Scientist: A tyrosine flanked by lysine and histidine marks this site on a Geobacteraceae YkgJ family cysteine cluster protein.

The target is MEWEREWVKAVAAVDAVFQALPQEKAHRLHELSRAMVALKERMQRLVEQVEAAESCAGCGGACCVCGKYHFSAADLLAYRATGEPLFSPRFDNGLCPYLGEPGCLIPPGYRPFNCITFNCELIEDRLAHSDVSRFYLMERELKGLYAEIRSLFPGGAMDGPLLRHAVPAP

The starting minibinder, our first reference, is MDDDEKQREAKKRYQERLQIIYAMKEFADRLAKAMEEEIEEKKDEGDDDEEAEEEAEIVLKRYREVQSILNKLQDEVEDEYLSQ

Computed backbone of the complex, before any changes:
Amino acid sequence: MEWEREWVKAVAAVDAVFQALPQEKAHRLHELSRAMVALKERMQRLVEQVEAAESCAGCGGACCVCGKYHFSAADLLAYRATGEPLFSPRFDNGLCPYLGEPGCLIPPGYRPFNCITFNCELIEDRLAHSDVSRFYLMERELKGLYAEIRSLFPGGAMDGPLLRHAVPAP
Amino acid sequence: MDDDEKQREAKKRYQERLQIIYAMKEFADRLAKAMEEEIEEKKDEGDDDEEAEEEAEIVLKRYREVQSILNKLQDEVEDEYLSQ
């Protein structure tokens, strides 16, 4: 299938960039990636108090129809910088390629920005006001970490989604 | 207005814009794929109408240009939100 081939090519391109990083940038990427994973895990734990993961598993990811554009090059860099094994996406069911039988295939600490920061009304309306405020503060911190990771790659080379529609060379 | 409420509204607006962009990307992909299949079908039938084949390739190029624009639009929308 076309998207499976595009995934393999995109992963290989990011891997080549990752392997070529100078030692100083590779060290910084590792530090930022560890901080990002920890922050995302804290964000997920905060919403778990209202059973967010069970709600999403129960609905089968209905809101994730086009989730394939959420997973970014920066998200893959975090996987490689921390050694987490990469999942295999599925492009054959019209739903998010990162959705499995029990729910999302991506561990909370590795979820795309748009996934970890998304709270549907059912979740956000159940949280205490102070917890919602804490969540938004963590989101601002997360924006900063993404910006720092992206800045390691001049010209926006690692900005945006991993999967794009390829434009043929002239 | 409360800072949390401003943030909630900004995120909702951002997510709505992304959903629209994603839908446009999926329709553009379907258009390009349908045209690719049409071009391949004409080749398999042995159709030698060179002018019709050229016209189909031009249309396909336009759909691919739309895909490229939508990639850039997603980048711009995400960059704007991440900088807030």

Colleague: All structures and binding outcomes here are computed predictions, not measurements.

Scientist: Does binding drop with the binder mutations K11R+Y14D?

Colleague: Yes, predicted binding drops sharply. Lys11 bonds to the target's Thr117 backbone and Glu139, while Tyr14 packs and hydrogen-bonds with target Asn114. The mutant cannot be placed reliably, so its contacts are unknown.

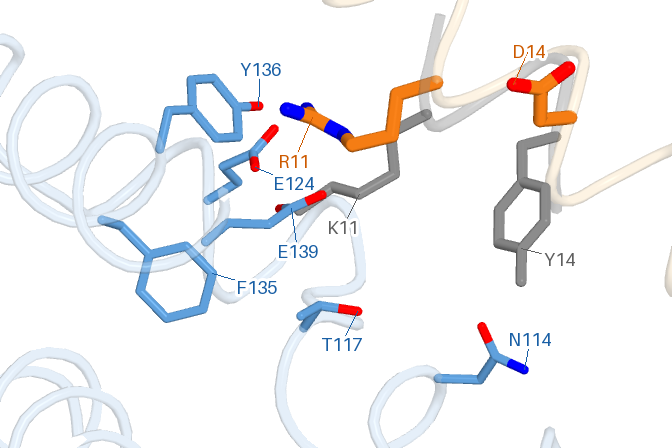
K11R+Y14D is overlaid on the earlier pose near target Asn114, Thr117 and Glu139, with old side chains gray, new ones orange and target residues blue. Throughout, dashed lines are the polar contacts of just the one model drawn; a bond that most other predictions lack is treated as absent in the text.

Scientist: Does Y22F+D79A make the binder stick better?

Colleague: No, predicted binding stays roughly level. Phe22 still lies against target Cys66, Tyr69 and His70, without the hydroxyl's bond to His70. Ala79 gives up a salt bridge to target Arg150 but removes a like charge near Asp159, perhaps an even trade.

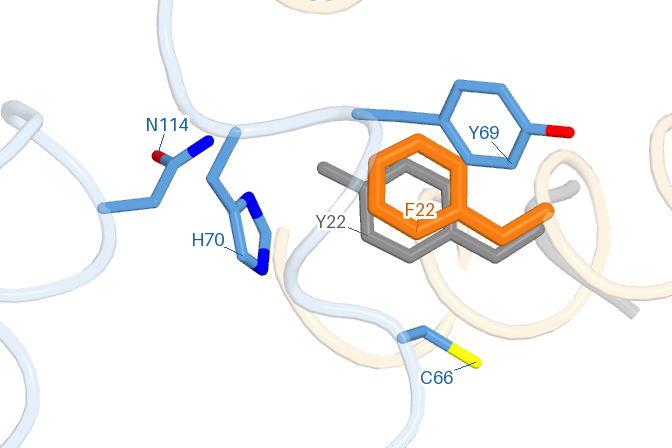
Y22F is shown with target Cys66, Tyr69 and His70.

Scientist: Is D4E+N71Y stronger or weaker than the reference?

Colleague: Weaker, as modelled. Glu4 holds target Ser133 but leaves Tyr136. Tyr71 trades a hydrogen bond to the target's His165 backbone for packing around Tyr69 and Pro161. Other contacts with target His165 and Pro168 vanish, so the bulky ring may disturb that loop.

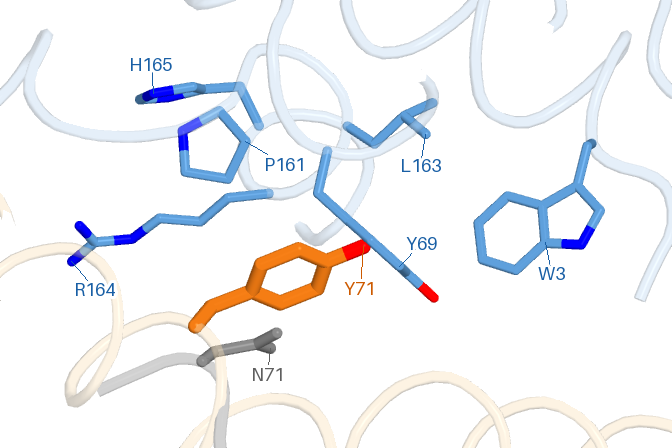
N71Y is shown with target Tyr69, Pro161 and His165.

Scientist: Will the target be bound less tightly after Q15F+D75I?

Colleague: No, more tightly in the prediction, and this becomes the reference. Phe15 keeps glutamine's contact with target Phe118 and adds Asn114. Ile75 exchanges a salt bridge to target Arg164 for packing against Asp159 and Gly160. Burying more nonpolar surface probably helps, though neither mutation can be credited alone.

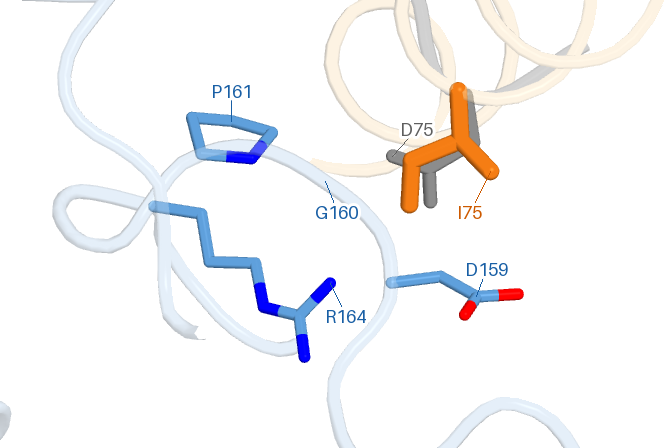
D75I is shown with target Asp159, Gly160 and Arg164.

Scientist: Judge D29F+E36I: does binding drop?

Colleague: No, predicted binding climbs, making this the reference. Asp29 meets target Trp3 and Tyr69, whereas Phe29 rests against Glu2, Ala166 and Pro168. Ile36 removes a like charge near target Glu2 and reaches Pro170, while binder Lys33 gains a salt bridge to that glutamate. The proline-rich tail seems to suit nonpolar partners.

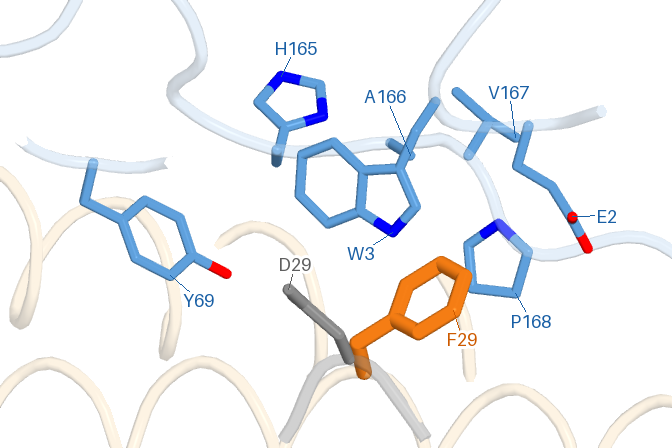
D29F is shown with target Glu2, Ala166 and Pro168.

Scientist: Does L60I+Q67M improve the grip?

Colleague: No, it worsens predicted binding. Ile60 touches target Pro170 instead of Pro168, and Met67 loses glutamine's contact with target His165. Binder Lys33 also leaves Pro168, suggesting a looser hold on the tail.

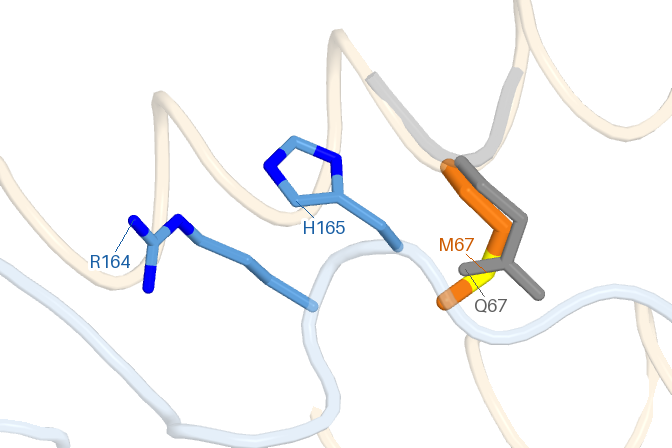
Q67M is shown with target Arg164 and His165.

Scientist: Is the Y22F+K42E design stronger or weaker?

Colleague: Neither, it is predicted to be about on par. Phe22 preserves the ring's packing without the hydrogen bond to target His70. Binder position 42 makes no lasting target contact with either charge.

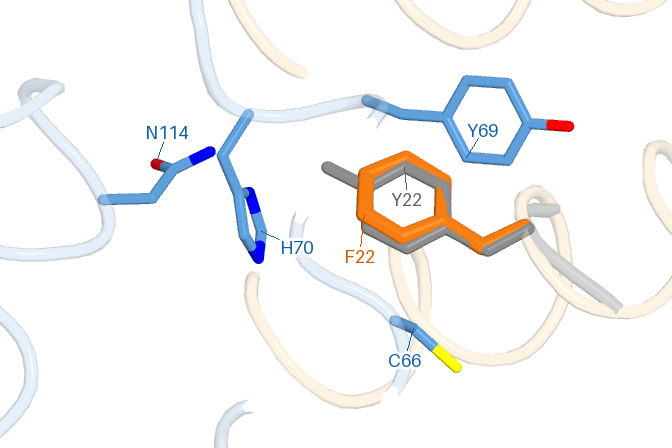
Y22F appears beside target Cys66, Tyr69 and His70.

Scientist: Will D4V+R64L loosen binding?

Colleague: No, modelled binding is about equally tight. Val4 loses aspartate's hydrogen bond to target Ser133 and contact with Tyr136, but packing against His129, Val132 and Ser133 may compensate. Arg64 has no steady target partner, and Leu64 only grazes target His165.

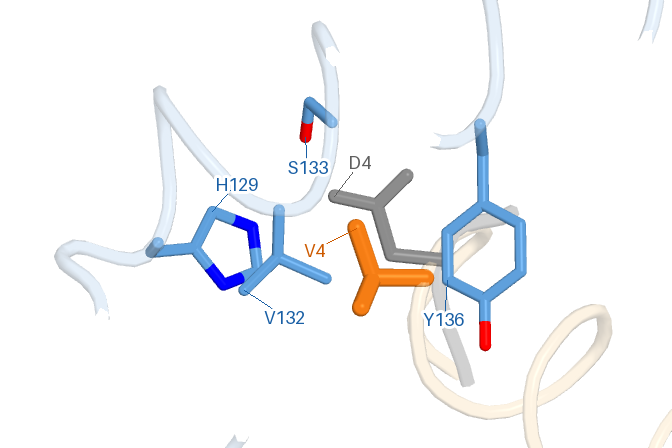
D4V is shown with target His129, Val132 and Ser133.

Scientist: Does binding fall with K11Q+F29M?

Colleague: Yes, it is predicted to fall. Gln11 still bonds to the target's Thr117 backbone, but a neutral hydrogen bond replaces the salt bridge to Glu139. Met29 meets target Met1 and Trp3 instead of Glu2 and the tail. Losing either the charge or the ring could be responsible.

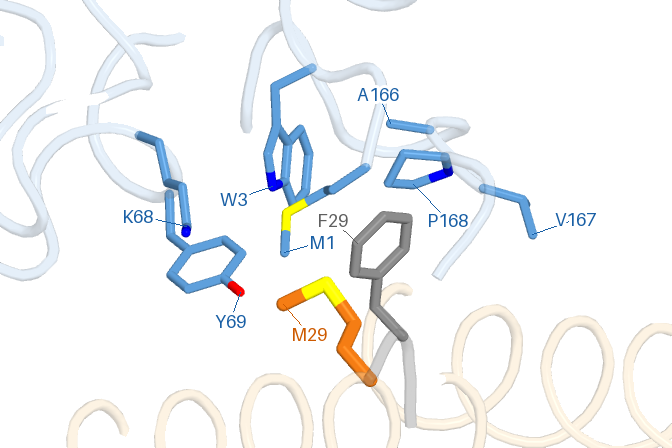
F29M is shown with target Met1, Trp3 and Pro168.

Scientist: Does K33R+N71L help the binder stick?

Colleague: No, computed binding stays about where it is. Arg33 retains the salt bridge to target Glu2 while releasing Pro168 and Ala169. Leu71 keeps asparagine's contact with target Arg164 and adds Pro161, possibly offsetting that loss.

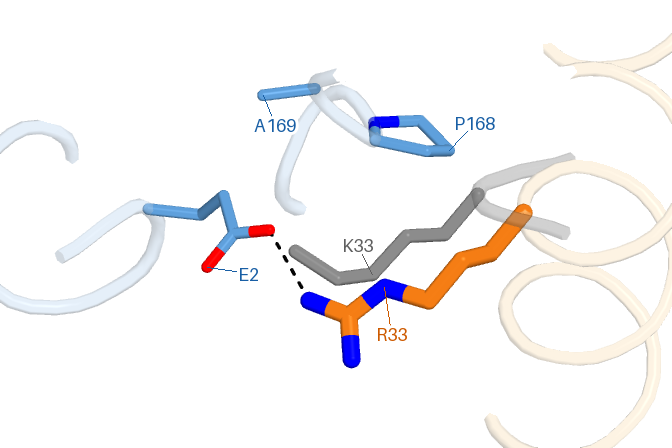
K33R is shown with target Glu2, Pro168 and Ala169.

Scientist: Is L18W+Y22F stronger or weaker than the reference?

Colleague: Neither, by prediction. Trp18 settles against target His70 and Asn114, which leucine merely brushes, while Phe22 again keeps its packing without the hydrogen bond. The fuller contact brings no evident gain.

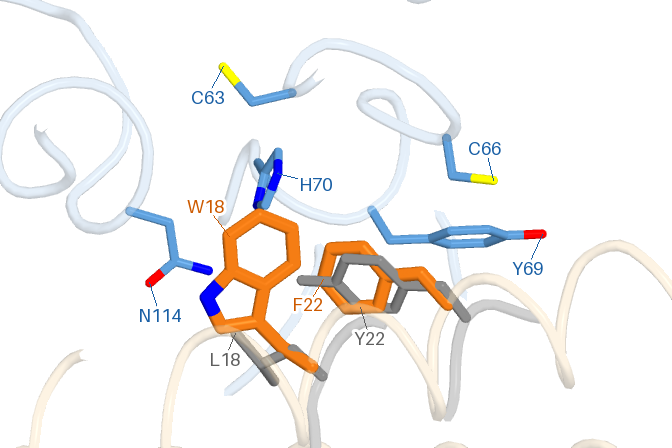
L18W+Y22F is shown with target Cys66, His70 and Asn114.

Scientist: Is the target held less tightly after D4E+Y22I?

Colleague: No, about as tightly in the model. Glu4 hydrogen-bonds to target His129 as well as Ser133. Ile22 keeps target Cys66 and Tyr69 but loses His70, which binder Leu18 now covers. An aromatic ring appears dispensable here.

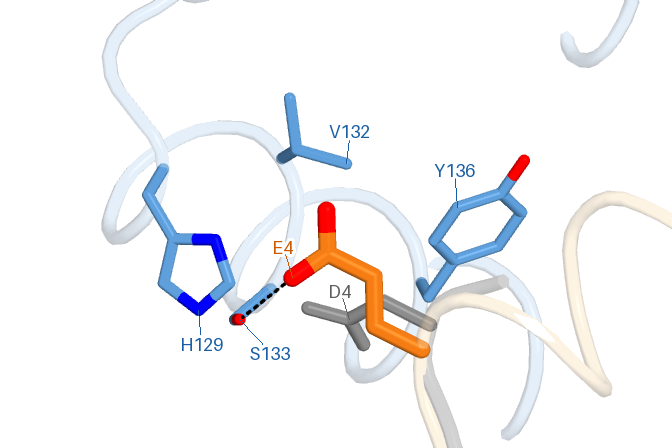
D4E is shown with target His129, Val132 and Ser133.

Scientist: Judge Y22S+E78D: does binding drop?

Colleague: Yes, predicted binding drops. Little Ser22 retains target Cys66 but loses Tyr69 and His70. Asp78, shorter than glutamate, no longer forms the salt bridge to target Arg150. Both side chains may simply lack reach.

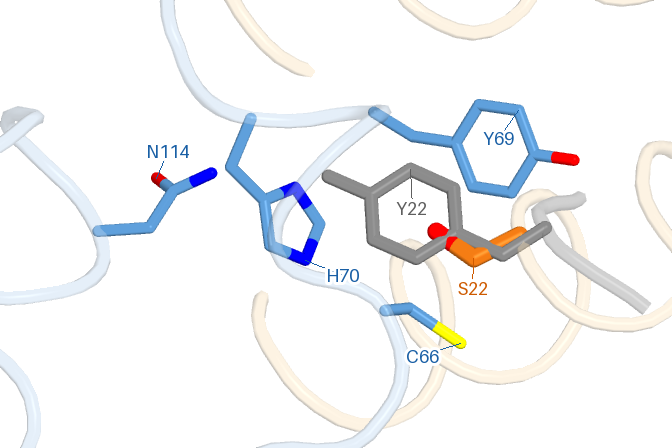
Y22S is shown with target Cys66, Tyr69 and His70.

Scientist: Does Q7K+I75L improve binding?

Colleague: No, predicted binding is roughly unchanged. Lys7 leans on target Tyr136 just as glutamine does. Leu75 keeps target Asp159 but leaves Gly160, so a similar nonpolar side chain seems adequate.

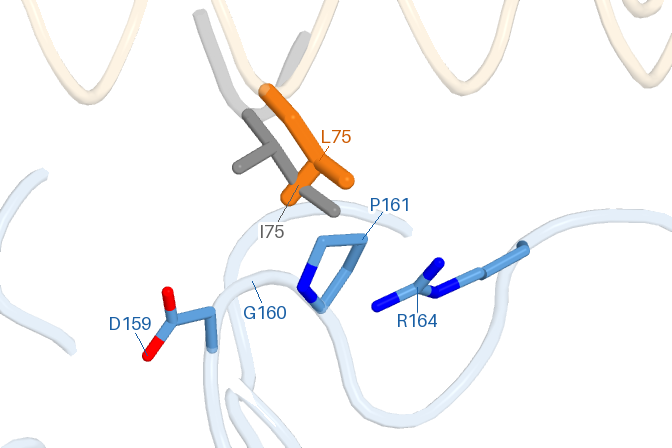
I75L is shown with target Asp159 and Gly160.

Scientist: Is the F15L+Y63F design stronger or weaker?

Colleague: Weaker, the model predicts. Leu15 holds target Phe118 but loses Asn114. Phe63 stays against target Pro168, yet lacks the hydroxyl that bonds to the Ala166 backbone. Either loss could matter.

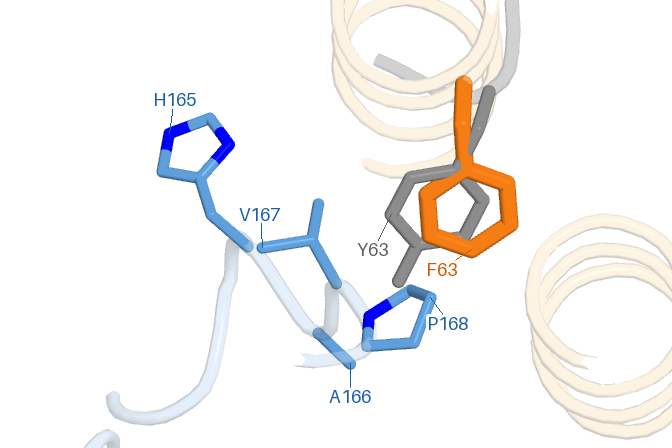
Y63F is shown with target Ala166 and Pro168.

Scientist: Will the target be bound less tightly after D2N+L60Q?

Colleague: No, about equally tightly, as computed. Asn2 loses only a glancing contact with target His129. Gln60 replaces leucine's packing against target Pro168 with a hydrogen bond to its backbone and contact with Val167, plausibly keeping the tail in place.

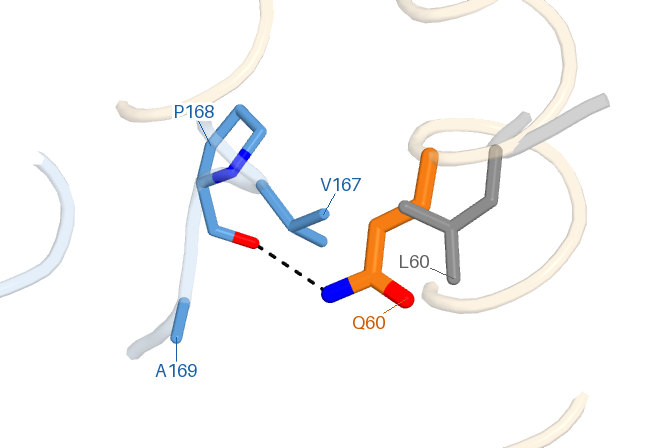
L60Q is shown with target Val167 and Pro168.

Scientist: Which design comes out best overall?

Colleague: The one carrying Q15F+D29F+E36I+D75I, which is predicted to bind better than the start and has a confidently modelled interface.

Its sequence is MDDDEKQREAKKRYFERLQIIYAMKEFAFRLAKAMIEEIEEKKDEGDDDEEAEEEAEIVLKRYREVQSILNKLQIEVEDEYLSQ

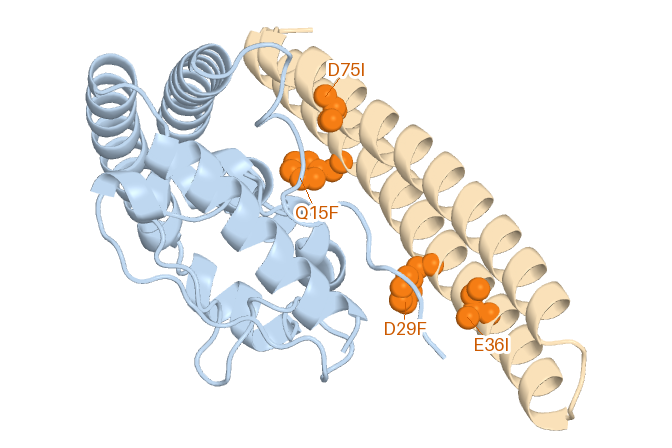
The whole complex shows the target in pale blue, the binder in pale orange and Q15F+D29F+E36I+D75I as orange spheres.

Scientist: So what does this target want from a binder?

Colleague: The predictions favor nonpolar packing from both binder helices: Phe15 against target Asn114 and Phe118, Phe29 and Ile36 along the target's proline-rich tail, and isoleucine or leucine at 75 beside target Asp159. Binder position 22 seems to need bulk against target Cys66 and Tyr69, with tyrosine, phenylalanine and isoleucine all serving.

They also favor keeping the binder's polar anchors: Lys11 for target Glu139, Tyr14 for target Asn114, Tyr63 for the target's Ala166 backbone and Glu78 for target Arg150. Binder Arg8, Glu26, Tyr81 and Leu82 also sit in the interface but are untested, while position 4 appears permissive.

Designs that shrink the anchors or packing residues, release the tail or put tyrosine at 71 fare worse in the predictions. Since the mutations come in pairs, each single-position preference remains an inference.